Fitting a minibinder to a Streptomyces DUF2267 protein

A tryptophan on a helix, with arginines nearby, is the most distinctive residue of this binding site. It belongs to the target, a DUF2267 domain-containing protein from Streptomyces, and a 79-residue minibinder meets it with two helices. All structures and binding outcomes here are computed predictions, not measurements.

Target sequence: MTFEQLLEKVRYEGAYPARAQAEEVVHAVLAAFGRQLTGDEHVELTARLPQEAAVSFTTEIPAIEPLTGWGFVKDLASHTGGTAATTRWDTGTVLRVVAQLAGEELISRSIVQLPWLRTAVRPR

Starting binder: SEEEIEDFLDFIEGIFRGIIEELKKIKEKLLRKSGSERKKEEIEAIHQQLTVAVRQAAIEVVDELDEALFELLEELEEQ

Co-folded model of the target and the binder:
């Protein structure tokens, strides 16, 4: 999947009015997610992402302690200046698309690390 | 618990995401029936207006529920 194809999926699934807004959301969520996912799962997801997304996902070193789902939303909102509700929507949109790229096996292992992922990426 | 609240909020968002998906299907049907590029542009514009409105409604509902439910949970845990 190309980065343009990823942005189009995010734009449609998140109902963003413009590609530029979807792109900002993708980069913000992936940077925050890259601070949370560790180990082999981090490496494997990096290899499955298009280059532009992988750069954002690998921008920072993972944090020492994993966040809760609420903690993740608060942390991301503090970096973007968004509201909790908007940030929750953005997080779910991007991570649901990323889960499709990752595949079931990698996502299942990632949920062991970050249990809140189970509901955040749940199919409709 | 906090986990139960998160599950509920994710469920509510899922309903709105389902509406967005159905609006996409309706748009695709209308585009296949359209005979002109002007009509196709109108269909795309209306679809975008509707899906943006659905996203905004989802955010507003979740915002109200998020604040109310976590405040209630906090009060119960203080007892």
């Amino acid at each position: 999947m190309t980065f343009e194809q990823l942005l189009e999926k995010v734009r449609y699934e998140g109902a963003y009015p413009a590609r530029a807004q979807a792109e900002e959301v993708v980069h913000a969520v992936l940077a925050a997610f890259g601070r949370q996912l560790t180990g082999d799962e981090h490496v494997e997801l990096t290899a499955r992402l298009p280059q532009e997304a992988a750069v954002s996902f690998t921008t920072e070193i993972p944090a020492i302690e994993p966040l809760t789902g609420w903690g993740f939303v608060k942390d991301l909102a503090s970096h973007t200046g968004g509201t909790a509700a908007t940030t929750r929507w953005d997080t779910g949109t991007v991570l649901r698309v990323v889960a499709q790229l990752a595949g079931e096996e990698l996502i299942s292992r990632s949920i062991v690390q970050l249990p809140w992922l189970r509901t955040a990426v749940r199919p409709r | 618990s906090e986990e139960e609240i998160e599950d509920f909020l994710d469920f509510i968002e899922g309903i709105f995401r389902g509406i967005i998906e159905e609006l996409k299907k309706i748009k695709e049907k209308l585009l296949r029936k359209s005979g002109s590029e002007r009509k196709k542009e109108e269909i795309e514009a209306i679809h975008q207006q509707l899906t943006v409105a659905v996203r905004q409604a989802a955010i507003e509902v979740v915002d109200e529920l998020d604040e109310a439910l976590f405040e209630l949970l906090e009060e119960l845990e203080e007892q």

Each mutant carries one or more swaps in the binder and is compared with the reference, the best design so far.

Mutant 1 combines R55→Y and I59→L on the second helix. Binder R55 lies against target A15, Y16 and W89, and binder I59 against target A85 and T86. Does the pair sacrifice predicted binding strength?

Result: Yes, a great deal. Y55 keeps only target W89, and L59 only target A85. Reduced packing may be the cause, though the effects of the two swaps cannot be separated here.

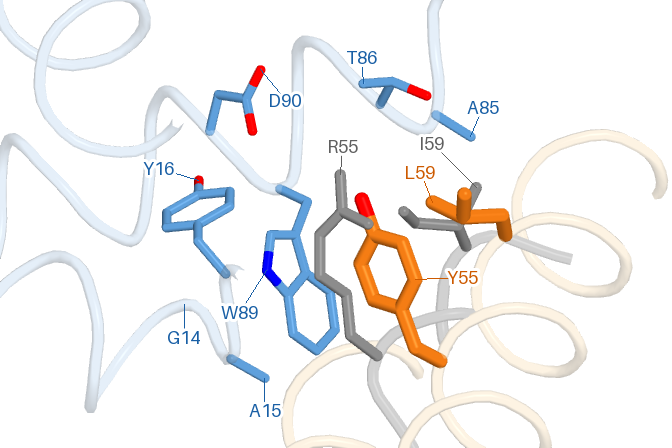
R55→Y and I59→L near target A15, Y16, A85, T86 and W89, with old side chains gray, new ones orange and target residues blue. Only one of the repeated predictions is pictured each time, with dashes for its possible hydrogen bonds; a bond that most other predictions lack is treated as absent in the text.

Mutant 2 pairs E13→W with Q48→I. Binder E13, on the first helix, rests on target R88 and W89, while binder Q48, on the second, hydrogen-bonds to the backbone of target P17. Is this mutant expected to bind worse?

Result: Yes, far worse. W13 touches the same residues, but I48 loses the hydrogen bond and only grazes target R11 and P17. Either the bulk at 13 or the poor contact at 48 could be responsible.

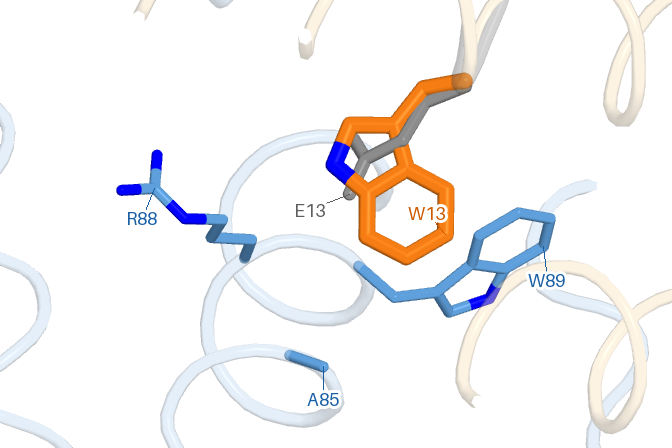
E13→W beside target A85, R88 and W89.

Mutant 3 carries G18→A, R55→Q and A58→D. Binder G18 brushes target R124, binder R55 spans target A15, Y16 and W89, and binder A58 sits against that same tryptophan. Does it retain less predicted affinity than the reference?

Result: Yes, far less. The binder cannot be placed reliably, so its new contacts are unknown. Pressing a charged aspartate against an aromatic ring is plausibly costly, but no swap is isolated.

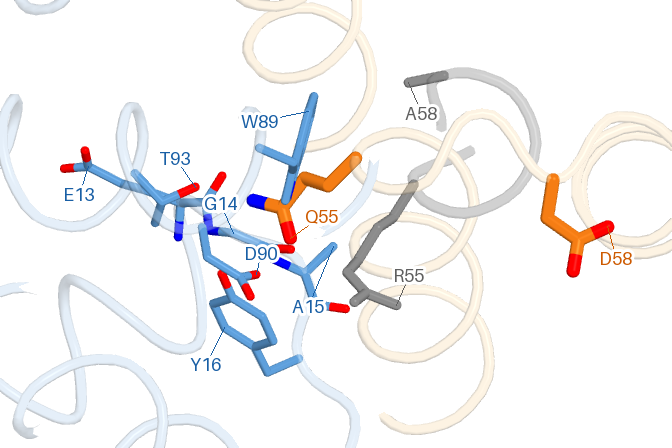
R55→Q and A58→D laid onto the earlier design's pose, near target A15, Y16, W89 and D90.

Mutant 4 makes E13→I alone, replacing the glutamate that lies on target R88 and W89. Does this help or harm predicted binding?

Result: It helps, and this mutant becomes the reference. I13 touches the same pair, while binder E2 gains target W70 and binder I59 and D63 lose their packing with target A85. A compact nonpolar side chain probably suits the tryptophan ring and the arginine's hydrocarbon stem.

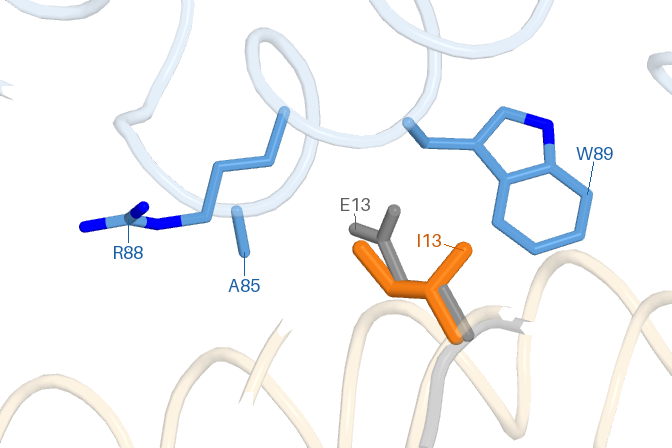
E13→I beside target A85, R88 and W89.

Mutant 5 makes R17→D on the first helix. Binder R17 lies on target W89, hydrogen-bonds to its backbone and to target T93, and touches the like-charged target R96. Does the swap sacrifice modelled binding strength?

Result: Yes, heavily. D17 forms a salt bridge with target R96 and touches target R124, but gives up W89 and T93. Aspartate is probably too short and polar to cover the tryptophan, and the favorable charge does not appear to compensate.

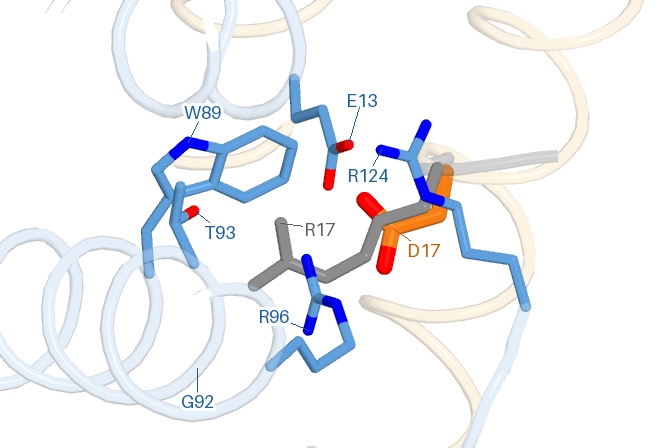
R17→D among target W89, T93, R96 and R124.

Mutant 6 makes K24→I farther along that helix, where the lysine leans on target Y12. Is it predicted to bind worse?

Result: No, about equally, so the reference stands. I24 also leans on the tyrosine, suggesting that this contact does not need a positive charge.

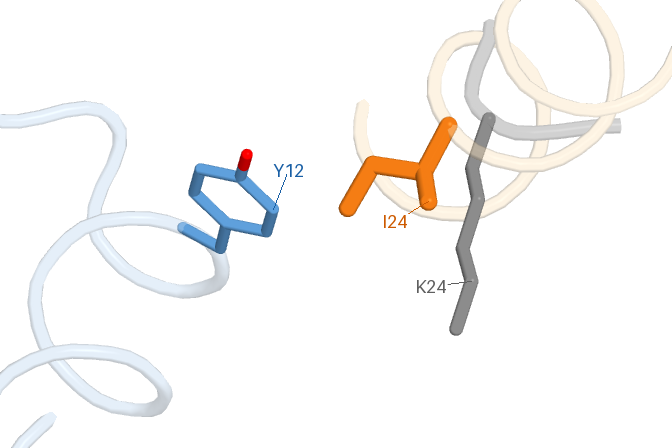
K24→I beside target Y12.

Mutant 7 joins the reversal I13→E with H47→D. Binder I13 covers target R88 and W89, and binder H47, on the second helix, just reaches target Y12. Does it hold less computed affinity than the reference?

Result: No, about the same, and neither swap is kept. Binder E13 retains both neighbors, while D47 packs against and hydrogen-bonds to target Y12, which also gains contacts from binder I20, K24 and T51. Gains around the tyrosine may offset the loss of isoleucine.

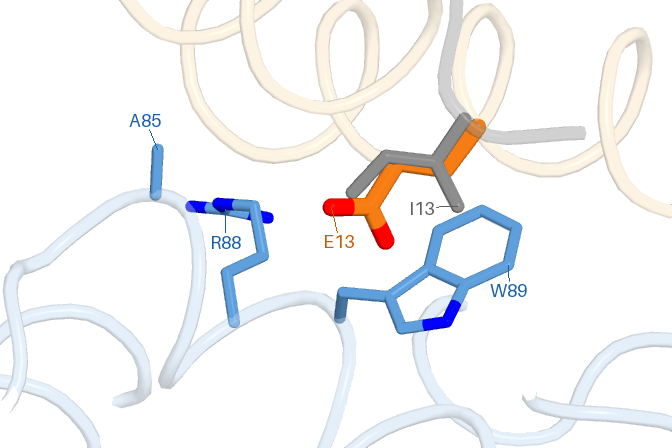
I13→E beside target A85, R88 and W89.

Mutant 8 shortens one acidic side chain and lengthens another, with E6→D and D66→E. Both old residues, one on each helix, form salt bridges with target R88, and binder E6 also touches target W70. Is predicted binding helped or harmed?

Result: Helped, and both swaps enter the reference. The salt bridges persist, and D6 touches target G69 and adds a backbone hydrogen bond with target R88. E66 lies against target W70, A84 and A85 and hydrogen-bonds to the A85 backbone. Binder E2 and D7 also gain hydrogen bonds to target T68 and T119, respectively. The new lengths seem to fit better, though the credit belongs to the pair.

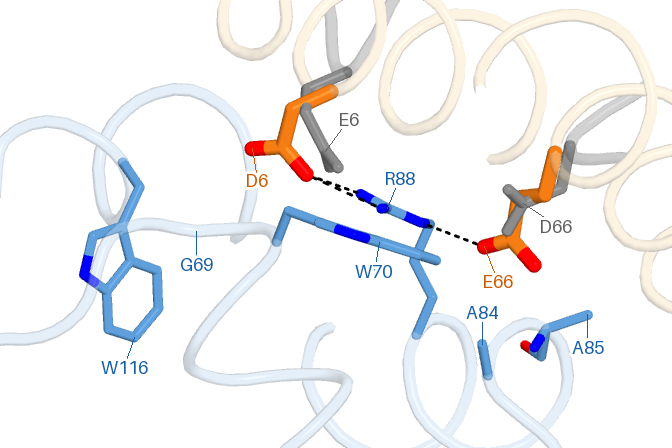
E6→D and D66→E among target G69, W70, A84, A85 and R88.

Mutant 9 carries E4→A, K24→H and V52→I. Binder E4 has no lasting contact with the target, binder K24 touches target Y12, and binder V52 touches target P17. Do these swaps sacrifice predicted strength?

Result: No, it improves, and all three are carried forward. A4 stays out of steady contact, H24 and I52 keep their predecessors' partners, and binder E21 gains a salt bridge with target R96. The larger isoleucine may cover the proline better, but the contacts single out no swap.

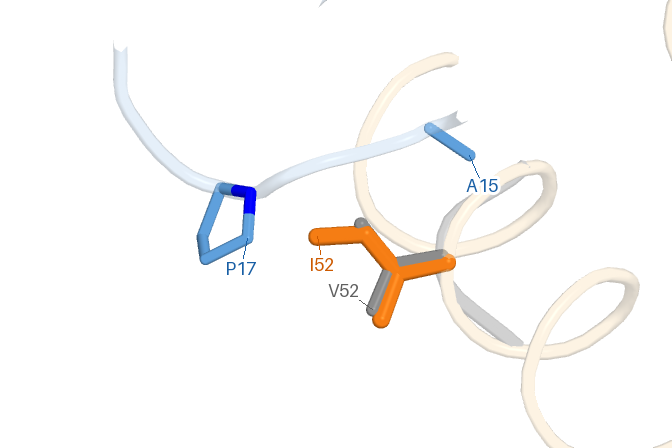
V52→I beside target A15 and P17.

Mutant 10 pairs R17→I with Q48→E. Binder R17 contacts target W89, G92, T93 and R96, and binder Q48 hydrogen-bonds to the target P17 backbone. Is this mutant expected to bind worse?

Result: No, about equally, and it is set aside. I17 loses the arginine's hydrogen bonds but still lies on target W89 and R96, while E48 trades its bond for a salt bridge with target R11. Compared with aspartate at 17, this suggests that covering the tryptophan matters more than charge, although E48 may be masking a cost.

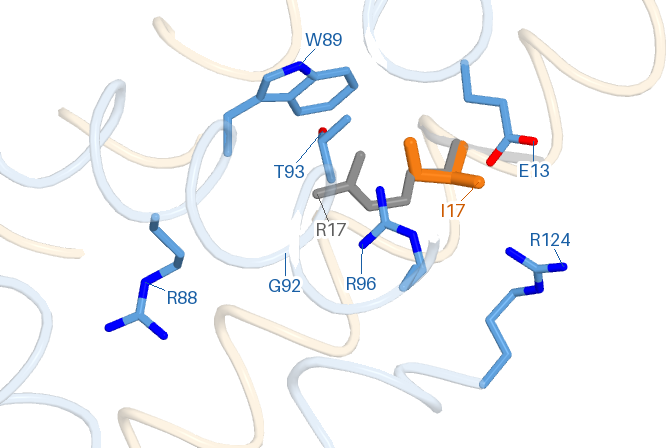
R17→I among target W89, G92, T93 and R96.

Mutant 11 makes K27→L, replacing a first-helix lysine that packs against and hydrogen-bonds to target Y12. Does it retain less modelled affinity?

Result: No, roughly the same, and the reference keeps K27. The leucine scarcely reaches the tyrosine, so the lost contact probably contributes little.

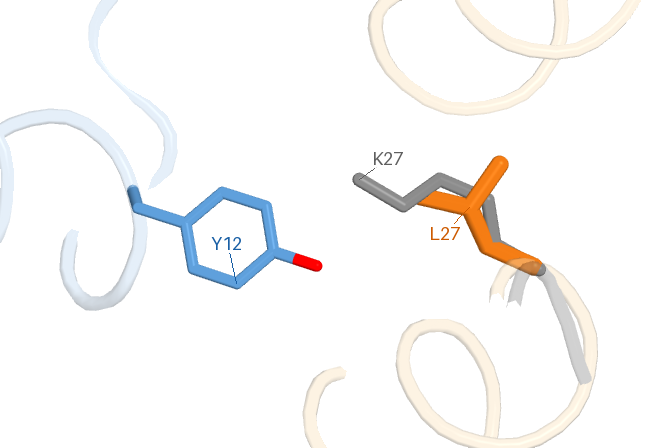
K27→L beside target Y12.

Mutant 12 trims two isoleucines with I13→V and I59→T. The first rests on target R88 and W89, the second on target A85 and T86. Does the trimming help or harm computed binding?

Result: Neither, really, and both isoleucines stay. V13 and T59 keep the same partners. Like isoleucine, both branch close to the backbone, which may preserve enough of the packing shape.

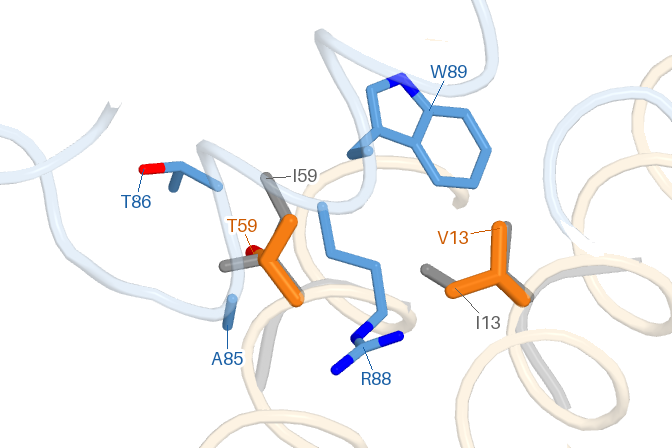
I13→V and I59→T near target A85, T86, R88 and W89.

Mutant 13 makes R55→Y by itself, where the arginine stretches across target A15, Y16 and W89. Does it sacrifice predicted binding strength?

Result: Yes, predicted strength falls. Y55 holds only target W89, and binder H47 and Q48 lose their respective contacts with target Y12 and P17. A rigid ring apparently cannot reach both the tryptophan and the target loop at A15 and Y16 as a long, flexible arginine does.

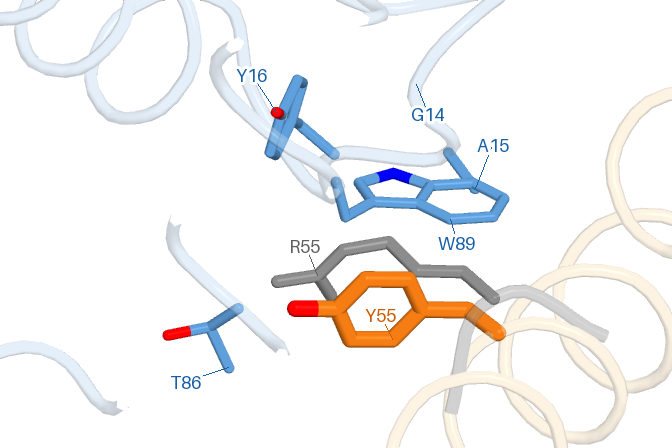
R55→Y near target A15, Y16 and W89.

Mutant 14 combines H24→R and H47→F, replacing histidines that both rest on target Y12. Is it modelled to bind worse?

Result: No, about equally, leaving the reference unchanged. R24 keeps the packing and hydrogen-bonds to the tyrosine's side chain and backbone. However, F47 finds no stable partner, and binder E21 and K27 lose their bonds to target R96 and Y12. The gains and losses may cancel.

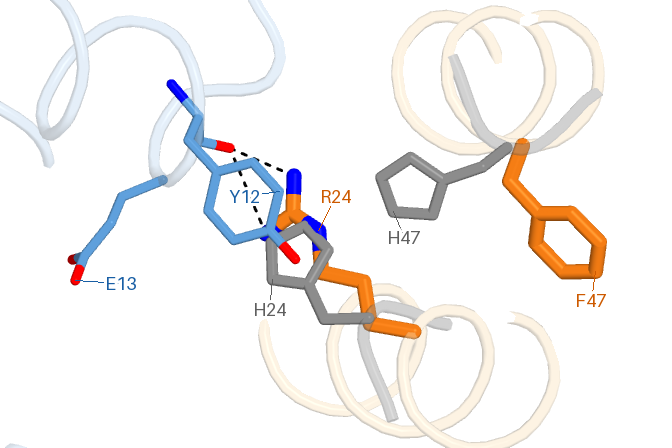
H24→R and H47→F near target Y12 and E13.

Mutant 15 carries R55→E and A58→P. Both old residues touch target W89, and the arginine also reaches target A15 and Y16. Does it retain less predicted affinity than the reference?

Result: Yes, much less. No dependable bound arrangement emerges, so contacts cannot explain the drop. Proline may distort the second helix, and glutamate may be repelled by nearby target E13 and D90.

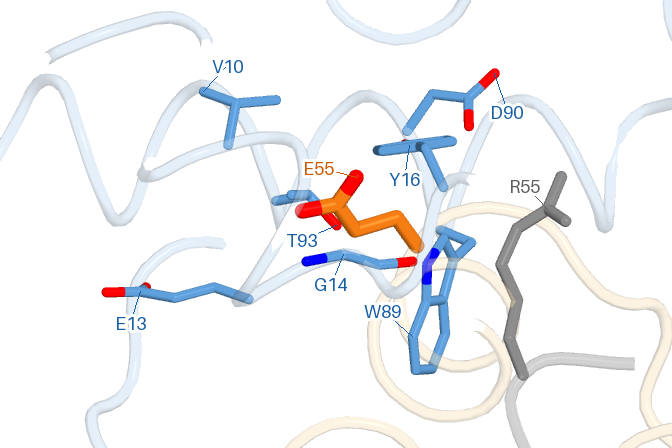
R55→E laid onto the earlier design's pose, near target E13, Y16, W89 and D90.

Mutant 16 pairs Q48→W with D63→M. Binder Q48 hydrogen-bonds to the target P17 backbone, while binder D63 only skims target A85. Do the swaps help or harm predicted binding?

Result: They harm it. W48 exchanges the hydrogen bond for packing against target R11, Y12 and A15, and M63 remains marginal. The mutant with E48 also lacks that bond yet holds level, so position 48 may simply prefer a polar side chain, though it is never changed alone.

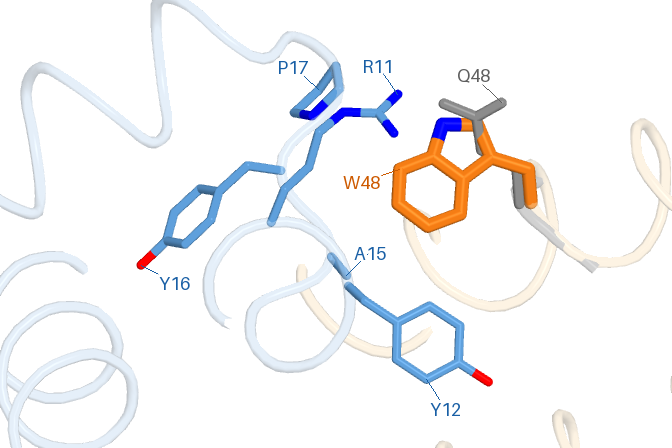
Q48→W among target R11, Y12, A15 and P17.

Mutant 17 carries D6→A, D7→T and T51→V. Binder D6 touches target G69 and forms a salt bridge with target R88, binder D7 hydrogen-bonds to target T119, and binder T51 grazes target A15. Do these swaps sacrifice computed binding strength?

Result: No, it is roughly preserved, and the reference stands. A6 loses the salt bridge but touches target W70, T7 loses the hydrogen bond, and V51 settles against target A15. Binder E3 gains hydrogen bonds to the backbone of target G69 and W70, which may help balance the losses.

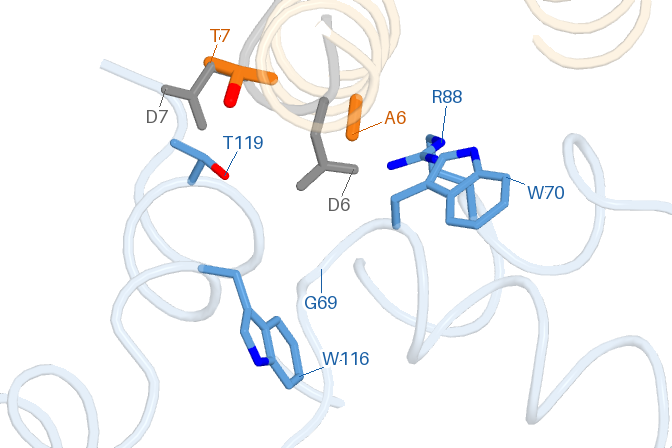
D6→A and D7→T near target G69, W70, R88 and T119.

The best design overall is mutant 9, which accumulates E4→A, E6→D, E13→I, K24→H, V52→I and D66→E. It is predicted to bind far better than the start, and its interface is modelled with confidence.

Final binder: SEEAIDDFLDFIIGIFRGIIEELHKIKEKLLRKSGSERKKEEIEAIHQQLTIAVRQAAIEVVDELEEALFELLEELEEQ

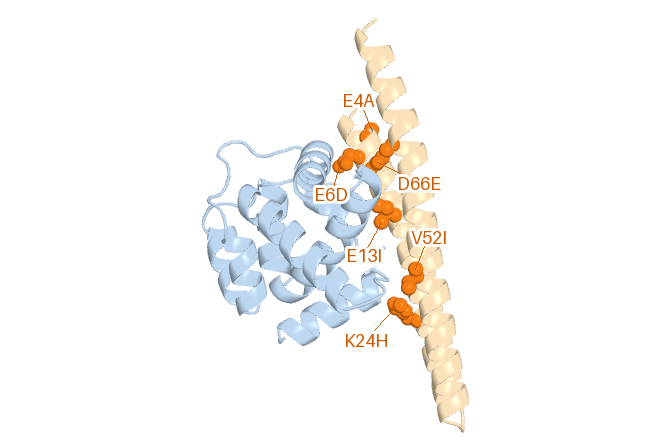
The whole final complex, with the target pale blue, the binder pale orange and side chains that differ from the start as orange spheres.

The predictions favor a binder that surrounds target W89, here with I13, R17, I20, R55 and A58. Binder position 13 does best with a compact nonpolar side chain. Position 17 appears to need one that covers the ring, either arginine or, alongside E48, isoleucine. Position 55 favors arginine, which also reaches the target loop, and every mutant replacing it fares worse. Alanine is the safest choice at 58, although its alternatives appear only together with swaps at 55.

Around this core, the predictions favor binder D6 and E66 together near target R88, a polar residue at binder 48, and branched side chains at binder 52 and 59 against target P17 and A85, respectively. Binder positions 24, 27 and 47, around target Y12, tolerate varied chemistry. The clearest things to avoid in the binder are aspartate at 17 and tyrosine at 55. Less certainly, the combined swaps also argue against glutamine or glutamate at 55, aspartate or proline at 58, tryptophan at 13 and nonpolar bulk at 48.